Mutating a helical minibinder against a bacterial response regulator

The target, a response regulator from Gammaproteobacteria (possibly just one domain of it): MTISILICDDSNVARKQLQRILPEGWAANSQIVKDGQEALDVLRTQKIDLLFLDLTMPVLDGFSVLRIMQAEGIVINTIVISADIQDEAKRMVEAAGALDLIRKPVSANTLMNILNKHKLL

The starting design, a minibinder of 79 residues: MSAPFKEIIYEIVRIMSRSRMSEAYWQEWPRTYREAKAIPDEDAKLEFLRRFREKMRAMKPIAAREREEAERRHGGRRQ

Here is the predicted structure of the unmutated complex.
């Protein structure tokens, strides 16, 4: 079973780093978009099993993406990855429908723990 | 989904996010979206959403009010 992955992050370095630590075989099934509008266009037209979503992006930020998904009934497993985590950030993204929040930079161990926690492996 | 519809819903969520609106305000959003979708006439649908947008603009209150209060305190010292 191949898992389809969307990575939404405006940083080329962050996207490549995430792709390198994905479970074996996952990177080949990953797509990259650079802002929230591009992400929503993909989510509306393609089957995506897992979304990795940055919060701070130009055009349409990650929190806004989650709220549009919520209103449109787009239900996709979503893990938020953010460099700047405030005290309430995890609660806010979970209220908007995300599974979890990870602080950048993401280690392979942290990623695996989160994927196991949410039964995505 | 029409381009004007996409533009107005993105504008609304940007306003609400930048205003740092509480979850109580966000609870209205899925219902408002659903009500707009149910309006068959495109012009009426967009006008409904524009009214909601203006409501949200008028309610961008907590962060802006806190800044205004801080400015009033500091502005008084400049005189």
């Amino acid at each position: 079973m191949t898992i389809s992955i969307l990575i939404c992050d405006d940083s080329n370095v962050a996207r490549k780093q995430l792709q390198r630590i994905l479970p074996e075989g996952w990177a080949a099934n990953s797509q990259i978009v650079k802002d929230g509008q591009e992400a929503l266009d993909v989510l509306r037209t393609q089957k995506i099993d897992l979304l990795f979503l940055d919060l701070t992006m130009p055009v349409l930020d990650g929190f806004s993406v989650l709220r549009i998904m919520q209103a449109e009934g787009i239900v996709i497993n979503t893990i938020v990855i953010s460099a700047d985590i405030q005290d309430e950030a995890k609660r806010m993204v979970e209220a908007a429908g995300a599974l979890d929040l990870i602080r950048k930079p993401v280690s392979a161990n942290t990623l695996m723990n989160i994927l196991n926690k949410h039964k995505l492996l | 989904m029409s381009a004007p519809f996409k533009e107005i819903i993105y504008e609304i969520v940007r306003i609400m996010s930048r205003s740092r609106m509480s979850e109580a305000y966000w609870q209205e959003w899925p219902r408002t979206y659903r009500e707009a979708k149910a309006i068959p006439d495109e012009d009426a649908k967009l006008e409904f959403l524009r009214r909601f947008r203006e409501k949200m603009r008028a309610m961008k209150p907590i962060a802006a009010r806190e800044r205004e209060e801080a400015e009033r305190r500091h502005g008084g010292r400049r005189q």

The site centers on the target helix bearing Ser64, Arg67, Ile68, Ala71 and Glu72. From the binder's first helix, Tyr10 lies against target Gln37, Leu40, Leu60 and Ile68, and Val13 against target Ser64 and Ile68. From its second helix, Glu23, Trp26 and Trp29 gather around target Arg67, while Tyr33 covers target Ala71 and Glu72. However plausible they look, all structures and binding outcomes here are computed, not measured.

As a variant of the starting design, V13F/Y33H is predicted to be a far weaker binder. It has no reliable placement on the target, so its contacts cannot be read. Phenylalanine may be too bulky for the space binder Val13 fills beside target Ser64 and Ile68, and histidine may cover target Ala71 and Glu72 less well than tyrosine. The starting design remains the running best.

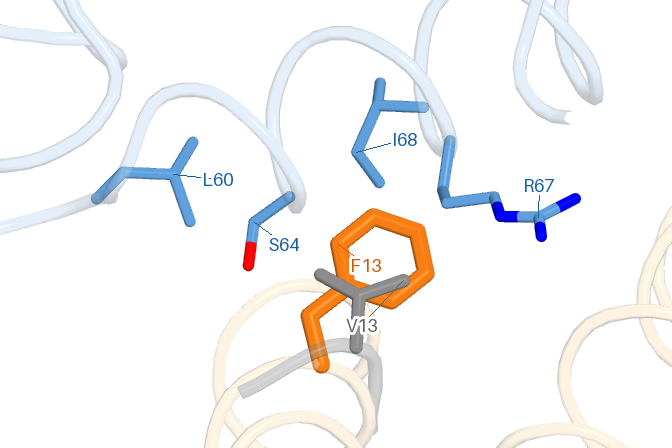
V13F overlaid on the earlier pose, with the old side chain gray, the new one orange, and target Leu60, Ser64, Arg67 and Ile68 blue. Only one of the repeated predictions is pictured each time, with dashes for its possible hydrogen bonds; the discussion ignores those that don't recur across predictions.

For S19G/P30I, predicted affinity is improved. In the binder's second helix, Pro30 only grazes target Gln70 and Ala71, whereas Ile30 rests against both. Isoleucine offers more nonpolar surface and suits a helix better, which may outweigh the loss of hydrogen bonds from binder Arg14 and Trp29 to the target backbone, and of Trp29's packing against target Arg67. Binder position 19 makes no lasting contact in either form, though its effect cannot be separated. This candidate becomes the running best.

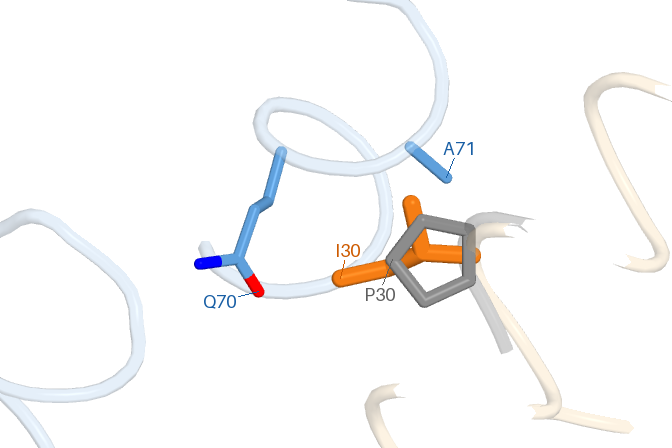
P30I beside target Gln70 and Ala71.

If R14Y/E23V/I30W is made, binding is expected to be much poorer. No dependable pose emerges. Valine cannot keep binder Glu23's salt bridge to target Arg67, and tryptophan may crowd target Gln70 and Ala71 where isoleucine fits. Binder Arg14 has only a light touch on target Val59 and Ser64 to lose. None of these mutations is kept.

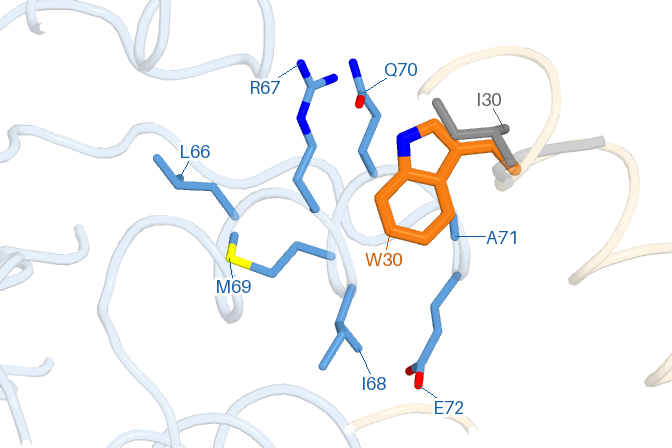
I30W overlaid on the earlier pose, along target residues Leu66 to Glu72.

The prediction is that S17E/I30P/I62V greatly weakens binding. The binder's position becomes uncertain. Its Ser17 sits near target Asp61, so a glutamate there could be repelled, and restoring proline gives up the packing of binder Ile30. Since the starting design docks with proline, that reversal is probably not the whole story. Binder Ile62, in the third helix, has no stable contact to lose. The running best stands.

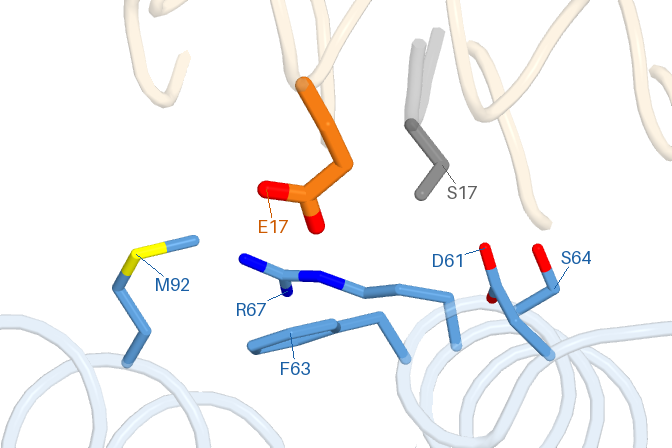
S17E near target Asp61, Phe63 and Ser64.

As a variant of the running best, V13L/K37R/A38R is modelled as a stronger binder. Binder Leu13 meets target Ser64 and Ile68 just as valine does, but its longer side chain may fill the space more snugly. In the binder's second helix, Arg37 now brushes target Glu72, which lysine does not steadily reach, and position 38 stays off the target. Binder Glu23 also gains contact with target Ala95. The credit cannot be divided, and all three mutations are carried forward.

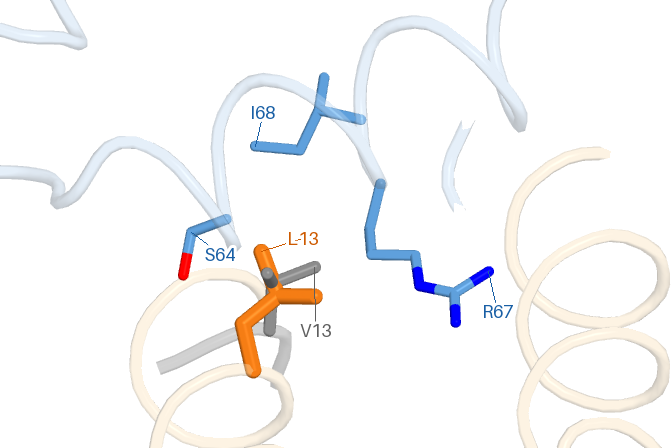
V13L with target Ser64, Arg67 and Ile68.

Computed affinity for W29F/K60V/A70E is improved. Binder Trp29 hydrogen-bonds to the backbone of target Arg67 and leans on target Ala71; Phe29 instead lies against Arg67 itself. Arginine's long, flat-ended side chain is a good partner for an aromatic ring, which may repay the lost bond. Binder Glu23 loses its contact with target Ala95. The other mutations lie in the binder's third helix, off the interface, but could act indirectly. This is the new running best.

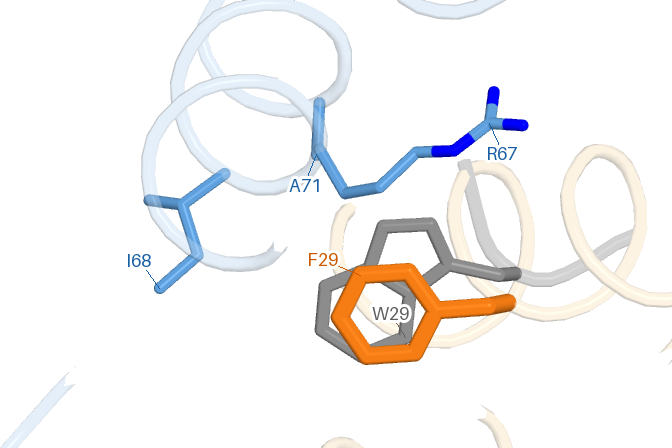
W29F with target Arg67, Ile68 and Ala71.

With M1D/K6R/E7R, binding is expected to be comparable. Binder Met1 only skims target Arg44 and Glu72, while Asp1 forms a salt bridge with the former and brings a like charge near the latter. Binder Arg37 also ends up close to target Arg44, so attraction and repulsion may cancel. Binder Arg6 touches target Gln37 more loosely than lysine, and position 7 remains out of contact. The running best is unchanged.

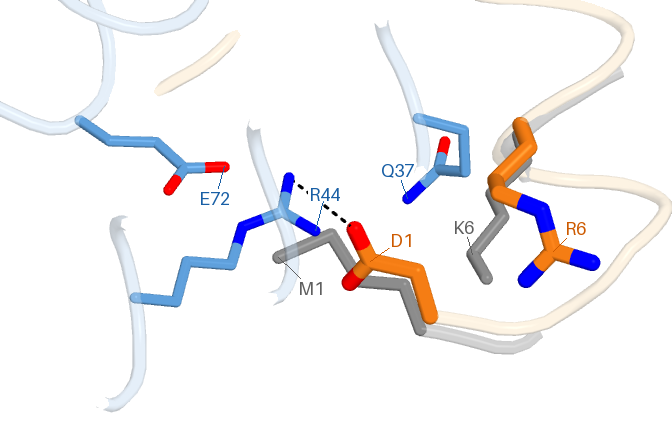
M1D/K6R with target Gln37, Arg44 and Glu72.

The expectation for K6I/E23R/F29M is that it sharply weakens binding. The binder adopts a different pose: its residue 6 moves from target Gln37 to Gln70, its Arg23 pairs with target Glu88, and its Met29 lies on target Ala89 and Met92. Both 23 and 29 have left target Arg67. Reversing the charge that faces this arginine is a plausible cause, and a new salt bridge elsewhere is no guarantee of a better design. The candidate is dropped.

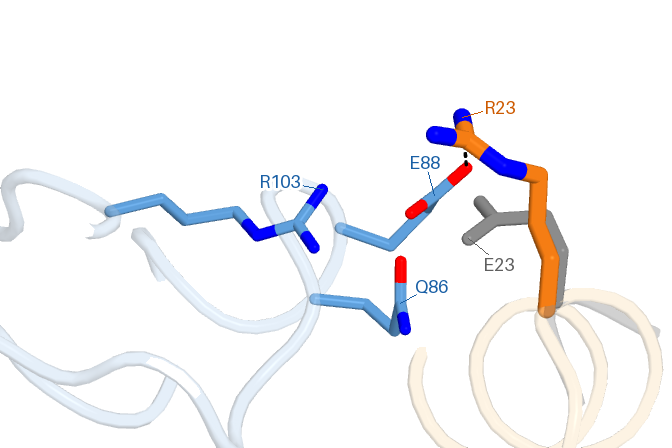
E23R with target Gln86, Glu88 and Arg103, the old binder overlaid on the new pose.

Relative to the running best, L13E/W26Y/Q27S is a much weaker binder in prediction. It finds no convincing pose. Glutamate at binder position 13 would press a charge against nonpolar target Ile68, and tyrosine offers less surface than binder Trp26 spreads over target Phe63 and Arg67. Binder Gln27, which hardly reaches that arginine, seems a lesser suspect. Nothing is carried forward.

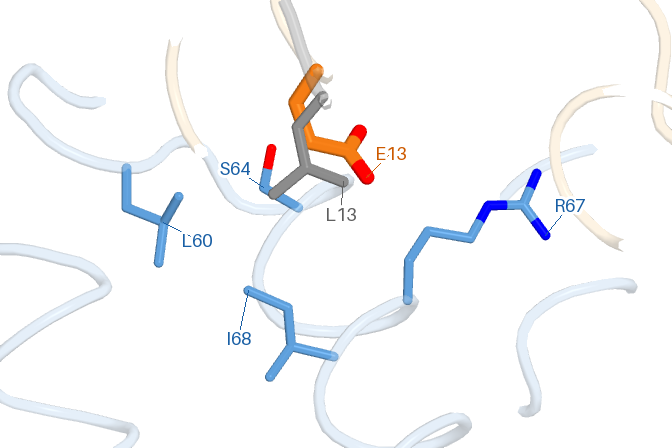
L13E among target Leu60, Ser64, Arg67 and Ile68.

Predicted affinity for E23A/I30V is compromised. Binder Ala23 scarcely reaches target Arg67, and the salt bridge is gone. Binder Val30 still sits on target Gln70 and Ala71, though with a shorter side chain. The lost charge pair is the more visible explanation, and it agrees with the valine and arginine candidates at position 23, but reduced packing may contribute. The running best keeps Glu23 and Ile30.

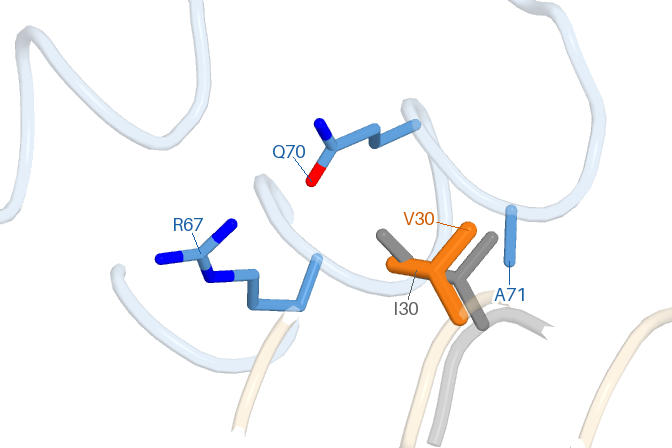
I30V beside target Arg67, Gln70 and Ala71.

If S17R/E69R/R77H is made, modelled binding stays about the same. Where binder Ser17 lightly touches target Phe63 and Ser64, Arg17 packs against Phe63 and forms a salt bridge with target Asp61. The mutations in the binder's third helix make no persistent contact. The contacts do not explain why this richer interface brings no gain, and the candidate is not adopted.

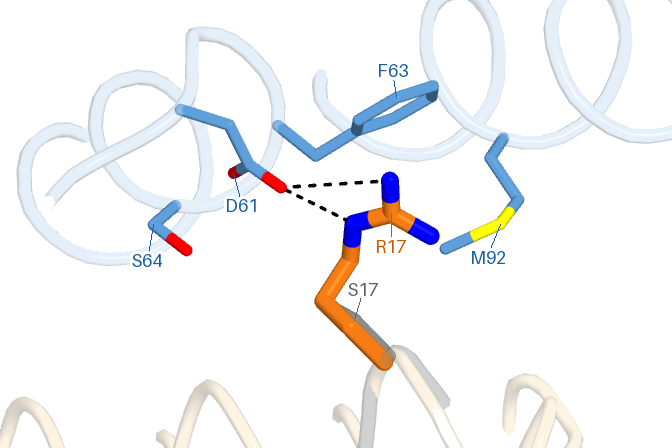
S17R near target Asp61, Phe63, Ser64 and Met92.

K6N/L13I is predicted to weaken binding severely. Binder Asn6 retains only a trace of lysine's contact with target Gln37. Binder Ile13 still meets target Ser64 and Ile68, and binder Ile9 even gains contact with Ile68. Shorter reach at position 6 or altered shape at 13 may matter, but these modest changes do not account for so large a drop. The running best holds.

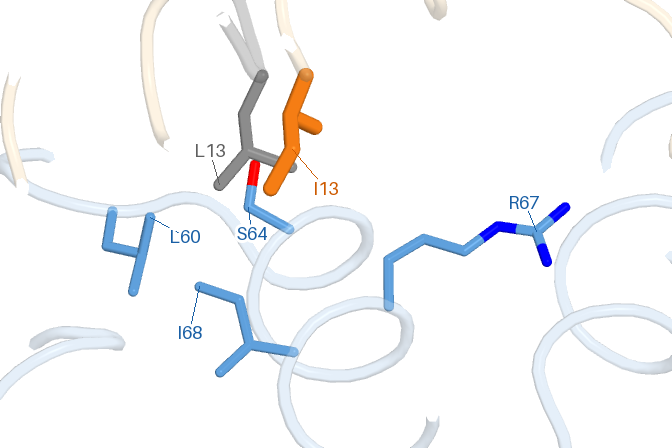
L13I among target Leu60, Ser64, Arg67 and Ile68.

As a variant of the running best, M1P/K6R/E11Q is computed to be about as effective a binder. Binder Pro1 settles against target Arg44, which methionine only brushes, while binder Arg6 again loosens the contact with target Gln37. Binder position 11 stays clear of the target. A small gain may offset a small loss, or neither may matter much. These mutations are left behind.

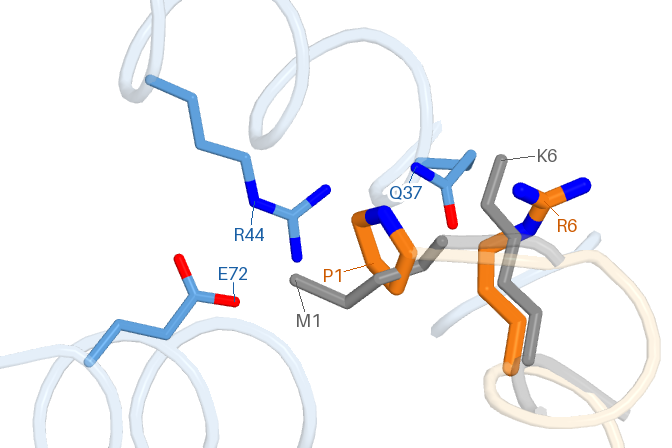
M1P/K6R with target Gln37, Arg44 and Glu72.

For Y10N/L13Q/I30L, predicted affinity is heavily compromised. No trustworthy pose results. Asparagine is probably too short to replace binder Tyr10, which hydrogen-bonds to target Gln37 and rests on target Leu60. Glutamine at binder position 13 brings a polar amide toward target Ile68. Leucine keeps binder position 30 nonpolar, but cannot be judged in this company. The candidate is set aside.

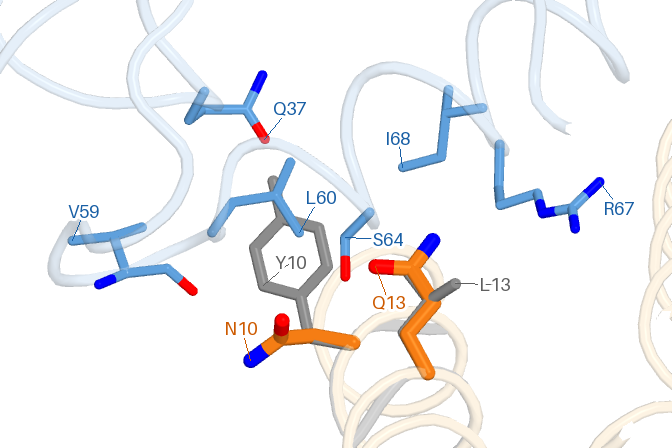
Y10N/L13Q overlaid on the earlier pose, with target Gln37, Leu60, Ser64 and Ile68.

With Y10T/W26D/I30H, binding is expected to be far poorer. The binder cannot be placed with confidence. It loses the aromatic rings that cover target Leu60, Phe63 and Arg67, and a more polar histidine replaces the isoleucine on target Gln70 and Ala71. Aspartate could in principle pair with target Arg67, but that possibility apparently does not make up for so much lost packing. The running best is retained.

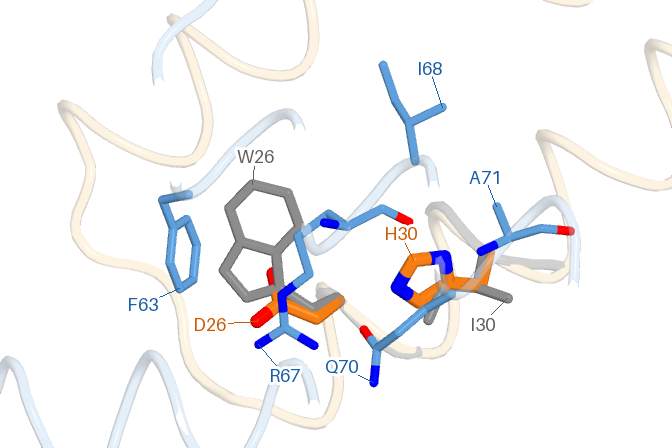
W26D/I30H overlaid on the earlier pose, with target Phe63, Arg67, Gln70 and Ala71.

The prediction for L13F/R20E/Y33F is that it greatly weakens binding. Again there is no reliable pose. Phenylalanine at binder position 13 may crowd target Ser64 and Ile68, and at position 33 it lacks the hydroxyl for tyrosine's hydrogen bond to target Glu72. Binder Arg20, in a loop, lies just within reach of target Glu88, so glutamate could add repulsion. Both candidates with Phe13 also alter Tyr33, leaving those effects entangled. The mutations are not kept.

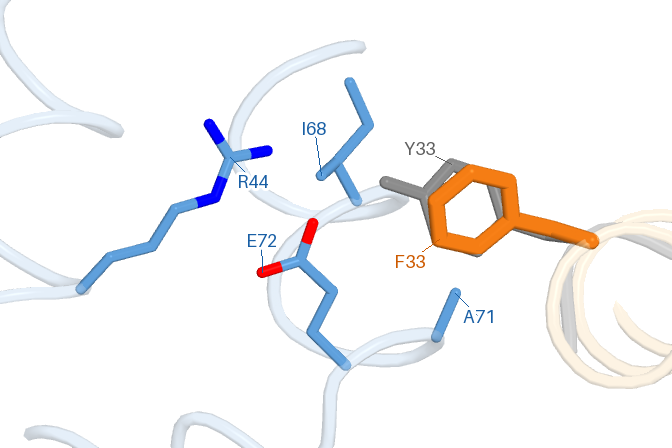
Y33F overlaid on the earlier pose, with target Arg44, Ile68, Ala71 and Glu72.

The best design overall carries V13L/S19G/W29F/P30I/K37R/A38R/K60V/A70E. It is predicted to bind far better than the starting design, and its interface is modelled with confidence.

Its sequence is: MSAPFKEIIYEILRIMSRGRMSEAYWQEFIRTYREARRIPDEDAKLEFLRRFREKMRAMVPIAAREREEEERRHGGRRQ

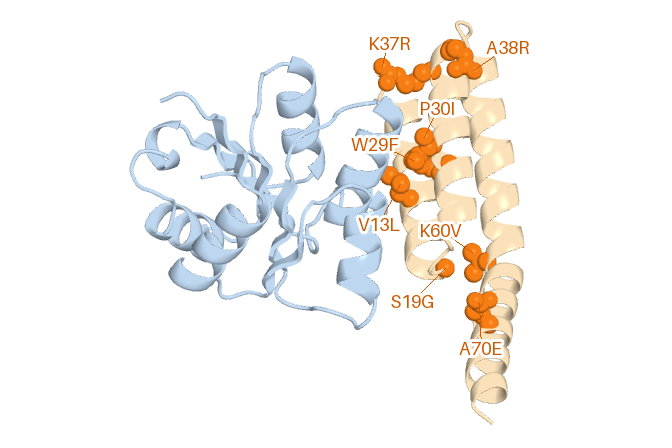
The whole final complex, with the target pale blue, the binder pale orange, and side chains that differ from the start as orange spheres.

The predictions favor a binder that surrounds target Arg67, with glutamate at position 23 for its charge and aromatic rings at 26 and 29 along its side chain, Trp26 also covering target Phe63. They favor medium-sized aliphatic residues nearby: leucine at 13 against target Ser64 and Ile68, and isoleucine at 30 against target Gln70 and Ala71. On one flank, binder Lys6 and Tyr10 engage target Gln37, with the tyrosine ring on target Leu60. On the other, binder Tyr33 hydrogen-bonds to target Glu72, binder Arg37 forms a salt bridge with it, and binder Arg34 hydrogen-bonds to the backbone of target Gln70 and Ala71.

Because the mutations come in groups, each lesson about a single position is an inference. With that caution, the predictions disfavor removing the binder's negative charge at 23, replacing its Tyr10, Trp26 or Tyr33, or putting an aromatic or polar residue at 13, where even isoleucine is suspect. They also suggest keeping acidic side chains away from target Asp61 and Glu88, and they show no clear reward for extra contacts from binder positions 1 and 17.